A nanobody against FabZ, one step at a time

The surface this nanobody covers is a patch of helices, loops and strand edge, where hydrophobic and aromatic side chains lie among several charged ones. It belongs to FabZ from Alienimonas, a 3-hydroxyacyl-[acyl-carrier-protein] dehydratase. Every structure and outcome here is a computer prediction, and none has been measured.

Target sequence: MRFNLIDRVTAVRPGESITGVKALTRAEEYLGDHFPGFAVMPGVLMVESMVQASAWLLRITDDFSHANITLAEAKAVKFNSFITPGQTLNVTAEIHKRDGDRTTFKTSGSRDGVTCVSARLTLLCENRADRPGAPSDAAAKDASLRDWYRRAWAEVYAPNAR

Starting nanobody: QVQLQESGGGLEQPGGSLRLSCATSGVFVGLLDIGWYRQAPGKQRELVATFTRNGVKIYADFVEGRFTISRDNAKNTVYLQMNGLRPEDTAVYYCHALEYDESRGRFTDYWGQGTQVTVSS

Predicted complex (target, then binder):
Amino acid sequence: MRFNLIDRVTAVRPGESITGVKALTRAEEYLGDHFPGFAVMPGVLMVESMVQASAWLLRITDDFSHANITLAEAKAVKFNSFITPGQTLNVTAEIHKRDGDRTTFKTSGSRDGVTCVSARLTLLCENRADRPGAPSDAAAKDASLRDWYRRAWAEVYAPNAR
Amino acid sequence: QVQLQESGGGLEQPGGSLRLSCATSGVFVGLLDIGWYRQAPGKQRELVATFTRNGVKIYADFVEGRFTISRDNAKNTVYLQMNGLRPEDTAVYYCHALEYDESRGRFTDYWGQGTQVTVSS
Repeated sequence: MRFNLIDRVTAVRPGESITGVKALTRAEEYLGDHFPGFAVMPGVLMVESMVQASAWLLRITDDFSHANITLAEAKAVKFNSFITPGQTLNVTAEIHKRDGDRTTFKTSGSRDGVTCVSARLTLLCENRADRPGAPSDAAAKDASLRDWYRRAWAEVYAPNAR
Repeated sequence: QVQLQESGGGLEQPGGSLRLSCATSGVFVGLLDIGWYRQAPGKQRELVATFTRNGVKIYADFVEGRFTISRDNAKNTVYLQMNGLRPEDTAVYYCHALEYDESRGRFTDYWGQGTQVTVSS
């Protein structure tokens, strides 16, 4: 899977927190193609950046044991500032609580030390094969996707990169 | 081609109610992250509420429980029920949809033309 909204993970503390970055409008994006109609990143995409960072934290924490990690709930969503093409969104997610398949996070995104977005997010971890009525190939597809994320981690984790 | 058509705006008194509709064509509404942004004169567009394709509702904190987003799959339509209206809710309200192309790993967004909501002071 391609990571549209987290370019690099710069720090991770399994079971606790993660920090990553999304650079808006990389060199080709100065052509103006990625955010038509606005000079700013849409708020729903700022939330999606925090979801993707939170999902990476869970994949690392749980040793890639779940194929699907999805947003189940978003609360206390605040948009404090805008972010524009040419800027970098710095995303932080911290585990607040875990309850079964659900994990709640305190999340934020900032640029140059200014908070742009914050939320409390709950993510659901699952494997498709565990759902009632799962197709006979669901377990194999789950395993393939989990393996794909394990390989993708090696490309996204760059703690010394600038 | 995804098309979005808003309706339901108008003039209301403080404390009043309006229901905005966004009729969607060109794609099943359940495959979109779809919702509402607003723009007051001289301000940038800001998120009001969105309904994700996974069924999660996201509200900006200024909504404070006054607005409810809903989706009717049979009518391919998303609604914003607006209660407890305030003068600061005065803005053009735009329907916005995100379509995620998994084969390319990219989002495409679509905008309606907007519907005016005016709350008298």

Residues are numbered sequentially along each chain, without an antibody numbering scheme. All mutations are in the binder. Each step modifies the running best, initially the starting nanobody, and is compared with it.

1. Evaluate Gly30Asn with Asn54Tyr: better binder, worse binder, or equivalent? Equivalent, by prediction, so neither is kept. Position 30, in CDR1, has no steady contact with either side chain. In CDR2, Asn54 only grazes the target's Thr70, and tyrosine finds no lasting partner. In this pose, the larger side chains seem to have nothing to hold.

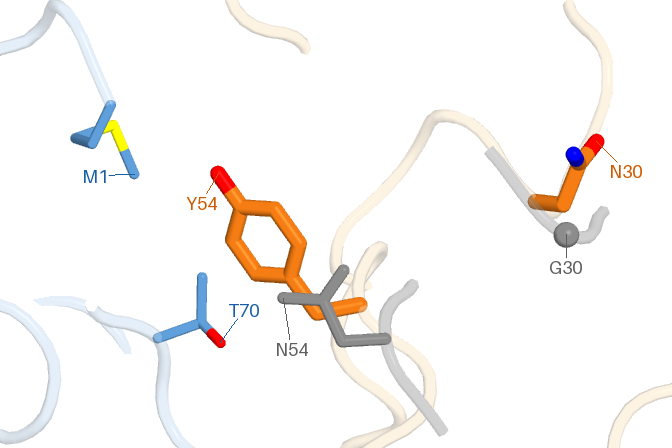
Asn54Tyr and Gly30Asn near the target's Met1 and Thr70, with old side chains in gray, new ones in orange and target residues in blue. These views use one predicted model apiece and draw its polar contacts as dashes; the text counts only contacts that most of the models share.

2. Does Asp109Leu leave predicted binding unchanged? Yes, essentially, and the running best stays. This CDR3 aspartate has no steady contact, whereas leucine rests against the target's Tyr30 and Pro42. The binder's Arg106 also reaches the target's Glu29. A ring and a proline are reasonable neighbors for leucine, yet the added contacts bring no evident benefit.

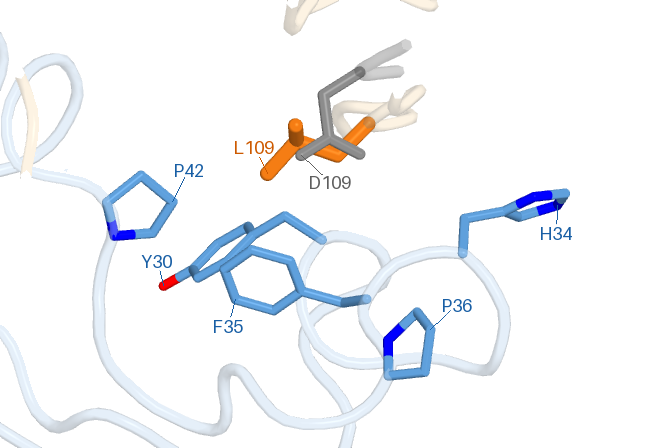
Asp109Leu with the target's Tyr30, His34, Phe35, Pro36 and Pro42.

3. Do Tyr100Trp and Asp109Asn, both in CDR3, leave binding intact? No, they are predicted to impair it and are dropped. Tyr100 only brushes the target's Arg2, while tryptophan lies against Arg2 and Phe3. Unlike the aspartate, Asn109 meets the target's Asp33 and His34, hydrogen bonding to His34 and the Tyr30 backbone. The binder's His96 also bonds to His34. These gains do not explain the decline, and neither mutation can be blamed alone.

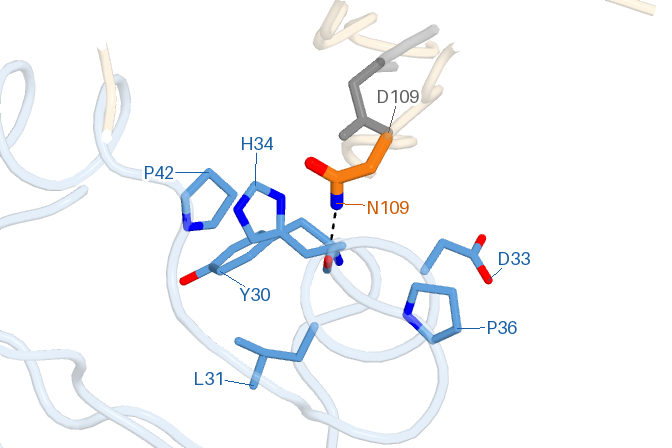
Asp109Asn with the target's Tyr30, Asp33, His34 and neighboring residues.

4. Assuming the variant with Leu98Gly and Ser103His were built, would it beat the running best at binding? Probably not; it is predicted to fall far short and is discarded. Of these CDR3 positions, 103 has no steady contact before or after, but Leu98 packs against the target's Val44 and Leu45, which glycine cannot do. The pose shifts: the binder's Thr50 leaves Val44, while its Tyr59 forms backbone hydrogen bonds with the target's Ala74 and Val77. Lost hydrophobic packing is the likelier cause, though the mutations are not separated.

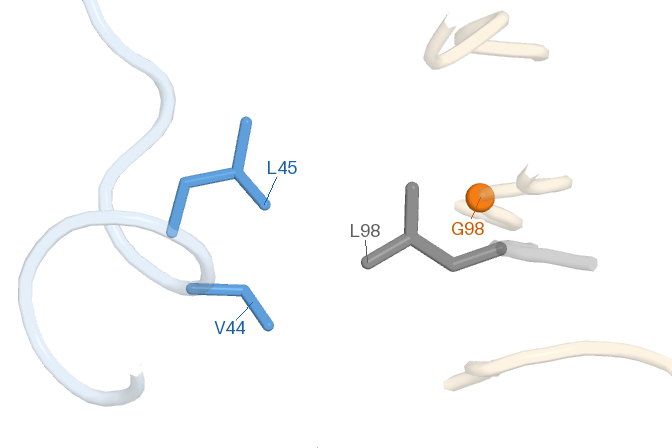
Leu98Gly with the target's Val44 and Leu45.

5. Will Asp33Gly let the binder engage the target more strongly? Yes, far more strongly in the model, and this becomes the running best. Neither residue at this CDR1 position makes steady contact, but the pose changes. The binder's Leu32 now meets the target's Phe3, its Tyr37 meets Phe35, and its Arg53 forms a salt bridge with Glu48, while its Thr50 leaves Val44. Removing a charge or freeing the backbone may let the nanobody settle differently, an indirect effect.

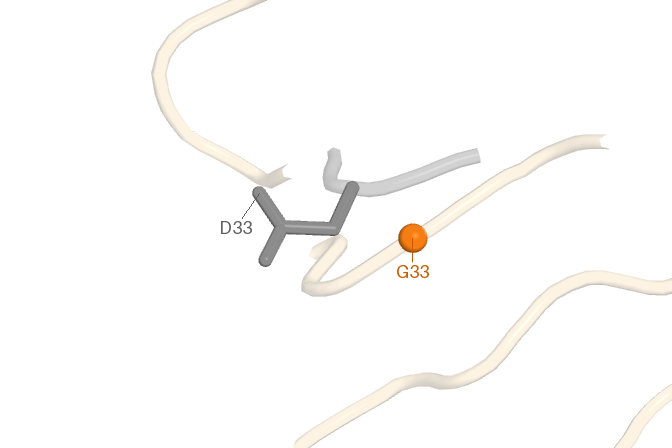
Asp33Gly, with no target residue close enough to be drawn.

6. Briefly: Arg53Lys with Tyr59Phe, both in CDR2, and binding? No predicted effect, so neither is kept. Lysine preserves the salt bridge to the target's Glu48, but gives up arginine's contact with Met1 and sits near the like-charged Arg2. Position 59 only skims the target's Val77 with or without its hydroxyl. Both conservative swaps appear tolerated.

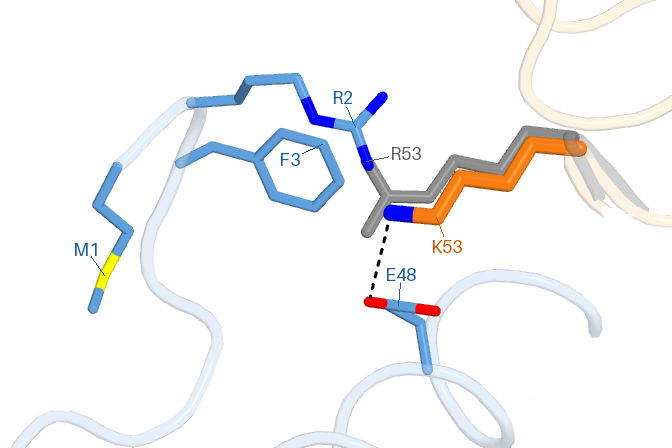
Arg53Lys with the target's Met1, Arg2, Phe3 and Glu48.

7. Evaluate Ile58Met: better binder, worse binder, or equivalent? The prediction is equivalent, and isoleucine stays. In CDR2, Ile58 lies against the target's Val47 and Val77. The longer, more flexible methionine keeps both and adds Val44 and Ala74. Either side chain seems to satisfy this nonpolar patch, with no reward for extra reach.

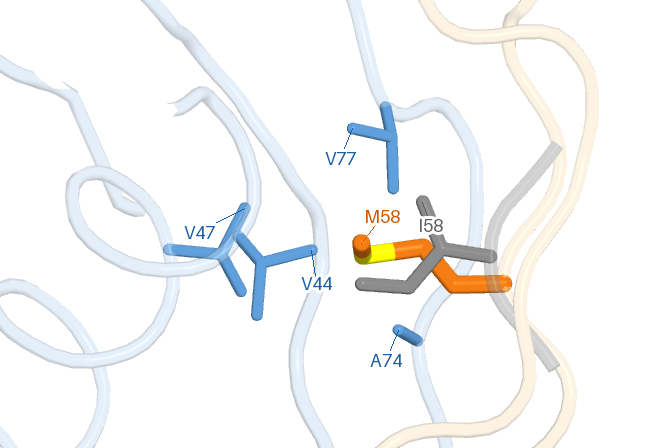
Ile58Met with the target's Val44, Val47, Ala74 and Val77.

8. Do Val56Thr and Phe107Ser leave binding unchanged? No, predicted binding goes down, and both are dropped. In CDR2, Val56 covers the target's Leu71, Ala72 and Glu73; threonine loses Ala72 but hydrogen bonds to the Leu71 backbone. In CDR3, Phe107 contacts the target's Phe3, Glu29 and Leu45, whereas serine touches only Tyr30. The binder's Leu98 also slips off the target's Val44, although its Thr50 returns there. Losing the ring plausibly costs most, but either mutation could contribute.

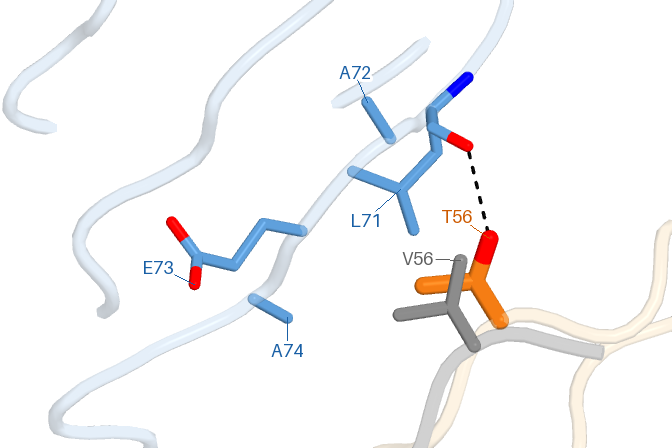
Val56Thr with the target's Leu71, Ala72, Glu73 and Ala74.

9. Does Asp109Leu, now alongside Gly33, leave binding intact? Yes, it is essentially untouched in the model, and the mutation is not kept. In this pose, Asp109 hydrogen bonds to the target's His34. Leucine trades that bond for packing against Tyr30, Asp33 and His34, while the binder's His96 loses its contact with His34. The gains and losses may simply cancel.

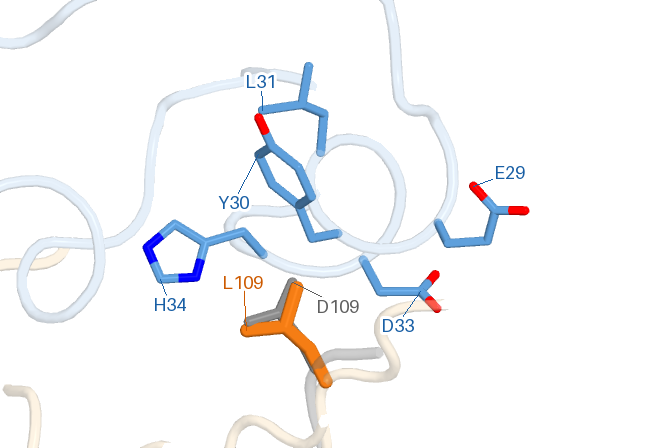
Asp109Leu with the target's Tyr30, Asp33, His34 and neighboring residues.

10. Assuming the Leu98His variant were built, would it outbind the running best? Probably not; it is expected to fall far short, so leucine stays. Leu98 sits against the target's Pro42, Val44 and Leu45, and histidine keeps only the latter two. The binder's Tyr37 also loses the target's Phe35, and its His96 and Asp109 lose interactions with His34. A flat, polar ring probably fits this hydrophobic spot poorly and unsettles its neighbors.

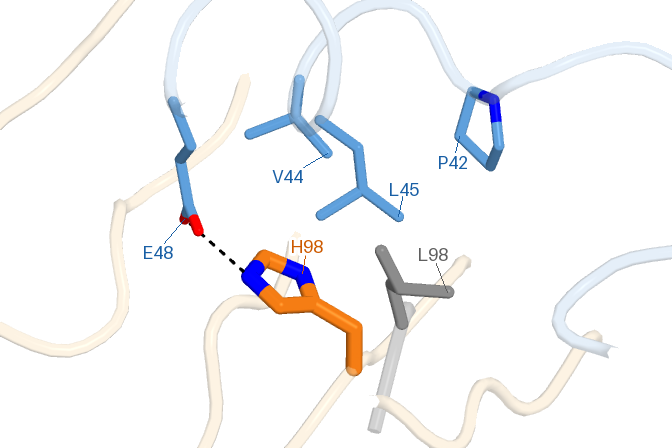
Leu98His with the target's Pro42, Val44, Leu45 and Glu48.

11. Will Arg53His with Leu98Ile let the binder engage the target more strongly? No, about as strongly by prediction, and the running best stands. His53 gives up the target's Met1 and the salt bridge, hardly reaching Glu48. Ile98 holds the target's Pro42 and Leu45 but not Val44, and the binder's Asn54 gains a hydrogen bond to the Leu71 backbone. The salt bridge looks dispensable here, and isoleucine may succeed where glycine and histidine fail because it remains bulky and aliphatic.

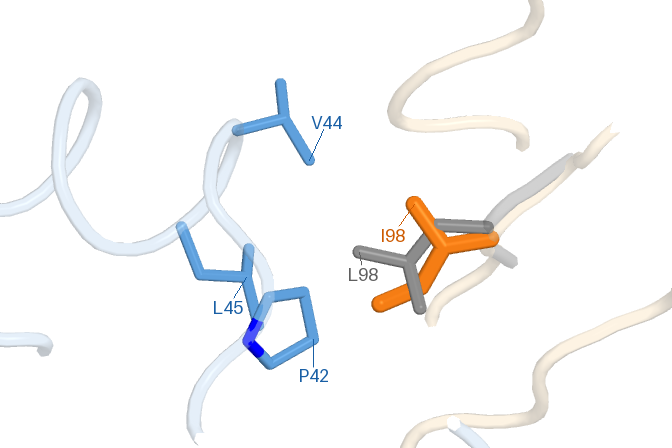
Leu98Ile with the target's Pro42, Val44 and Leu45.

12. Briefly: Glu102Leu and binding? No computed effect, so glutamate remains. This CDR3 residue makes only glancing contact with the target's Arg2, and leucine makes no steady contact. Opposite charges so loosely paired probably contribute little.

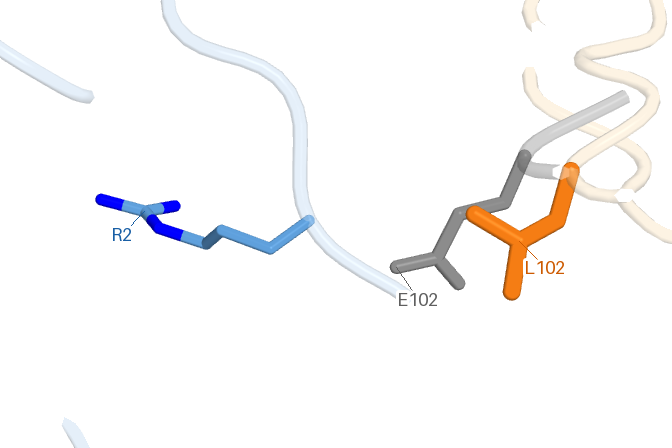
Glu102Leu with the target's Arg2.

13. Evaluate Asn54Tyr with Asp109Asn: better binder, worse binder, or equivalent? A better binder, by prediction, and the new running best. Asn54 only brushes the target's Thr70 and Leu71; tyrosine packs against both, plus Val51 and Glu48, and hydrogen bonds to Glu48. Asn109 still touches the target's His34 but swaps the bond to it for bonds to Asp33 and the Tyr30 backbone, which an amide can donate and a carboxylate cannot. Elsewhere, the binder's Thr52 takes over the target's Val44 from Leu98, its Glu102 meets Met1, and its Trp111 loses a bond to the His34 backbone. Neither mutation earns sole credit. Both appear without benefit in steps 1 and 3, with other partners, so the pose that comes with Gly33 may matter.

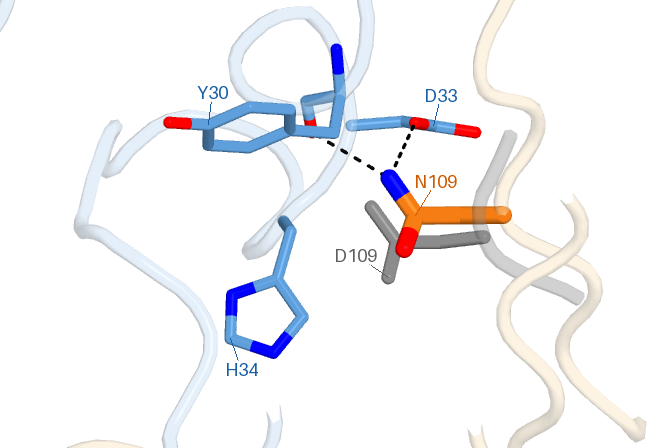
Asp109Asn with the target's Tyr30, Asp33 and His34.

14. Do Leu32Val and Glu102Asp leave predicted binding unchanged? Yes, about the same, and neither is kept. Leu32, in CDR1, touches the target's Met1 and Phe3, while Glu102 touches Met1 and bonds to the Arg2 backbone. The shorter replacements lose all of this. The pose shifts, and the binder's Tyr37 moves from the target's His34 and Phe35 to Pro42 and the Val44 backbone, which may help compensate.

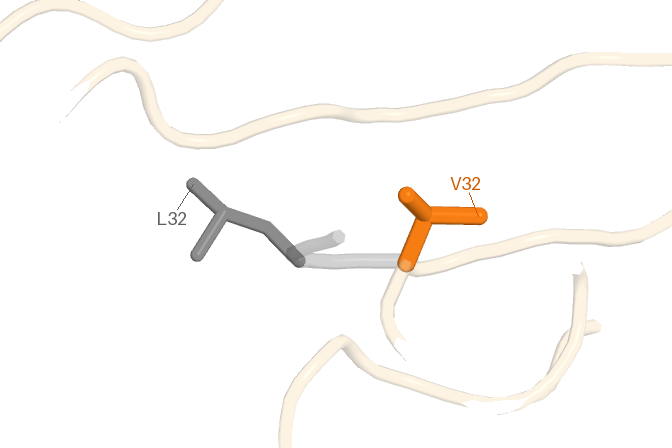
Leu32Val, with the old binder laid onto the new pose and no target residue close enough to be drawn.

15. Do Gly30Asn and Tyr100Trp leave binding intact? Yes, it is predicted to be essentially untouched, and the running best stays. Asn30 rests on the target's Met1, which glycine only skims, and Trp100 covers Met1 and Phe3 just as tyrosine does. The binder's Arg45 and Trp111 gain the target's Pro36, and its Leu98 replaces Thr52 against Val44. More bulk near the target's N-terminus seems to add little.

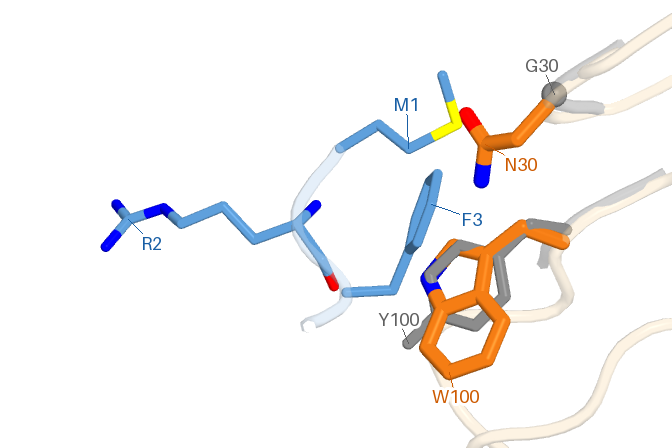
Tyr100Trp and Gly30Asn with the target's Met1, Arg2 and Phe3.

16. Assuming the variant with Tyr54Phe and Ile58Trp were built, would it bind better than the running best? Probably not; it is predicted to fall far short and is discarded. The model cannot place it with confidence, so its contacts are unknown. Phenylalanine lacks the hydroxyl that Tyr54 offers the target's Glu48, and tryptophan may be too large where Ile58 fits against Val47, Val77 and Phe79. Crowding is a plausible cause, since designs without that hydroxyl do find a pose, but it is not isolated.

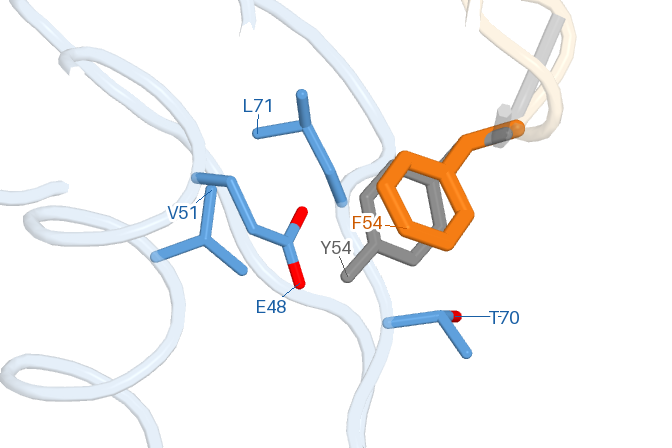
Tyr54Phe, with the variant laid onto the earlier design's pose beside the target's Glu48, Val51, Thr70 and Leu71.

The best design overall comes from step 13 and carries Asp33Gly, Asn54Tyr and Asp109Asn. It is predicted to bind far better than the start, with a confidently modelled interface.

Final nanobody: QVQLQESGGGLEQPGGSLRLSCATSGVFVGLLGIGWYRQAPGKQRELVATFTRYGVKIYADFVEGRFTISRDNAKNTVYLQMNGLRPEDTAVYYCHALEYDESRGRFTNYWGQGTQVTVSS

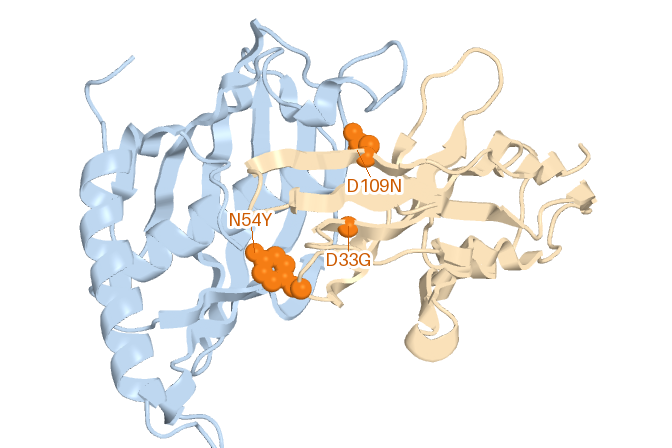
The final complex, with the target in pale blue, the binder in pale orange and side chains that differ from the start as orange spheres.

What does this target want from a binder? The predictions favor hydrophobic cover: leucine or isoleucine at binder position 98 against the target's Pro42 and Leu45, isoleucine or methionine at 58 against Val47 and Val77, and probably Phe107 against Phe3 and Leu45 and Val56 along the Leu71 strand. They favor glycine over aspartate at binder position 33. With that in place, they favor the pairing of Tyr54, bonded to the target's Glu48, and Asn109, bonded to its Asp33 and Tyr30 backbone. The binder's Tyr37, Gln44, Arg45, Leu47, Asp61 and Trp111 supply framework contacts with the target's loops, though none is tested by mutation.

The predictions argue against histidine at binder position 98 and, less directly, against glycine there, serine at 107 with threonine at 56, and tryptophan at 58 with phenylalanine at 54. Changes near the target's N-terminus mostly make little difference, and extra contacts alone do not promise better predicted binding.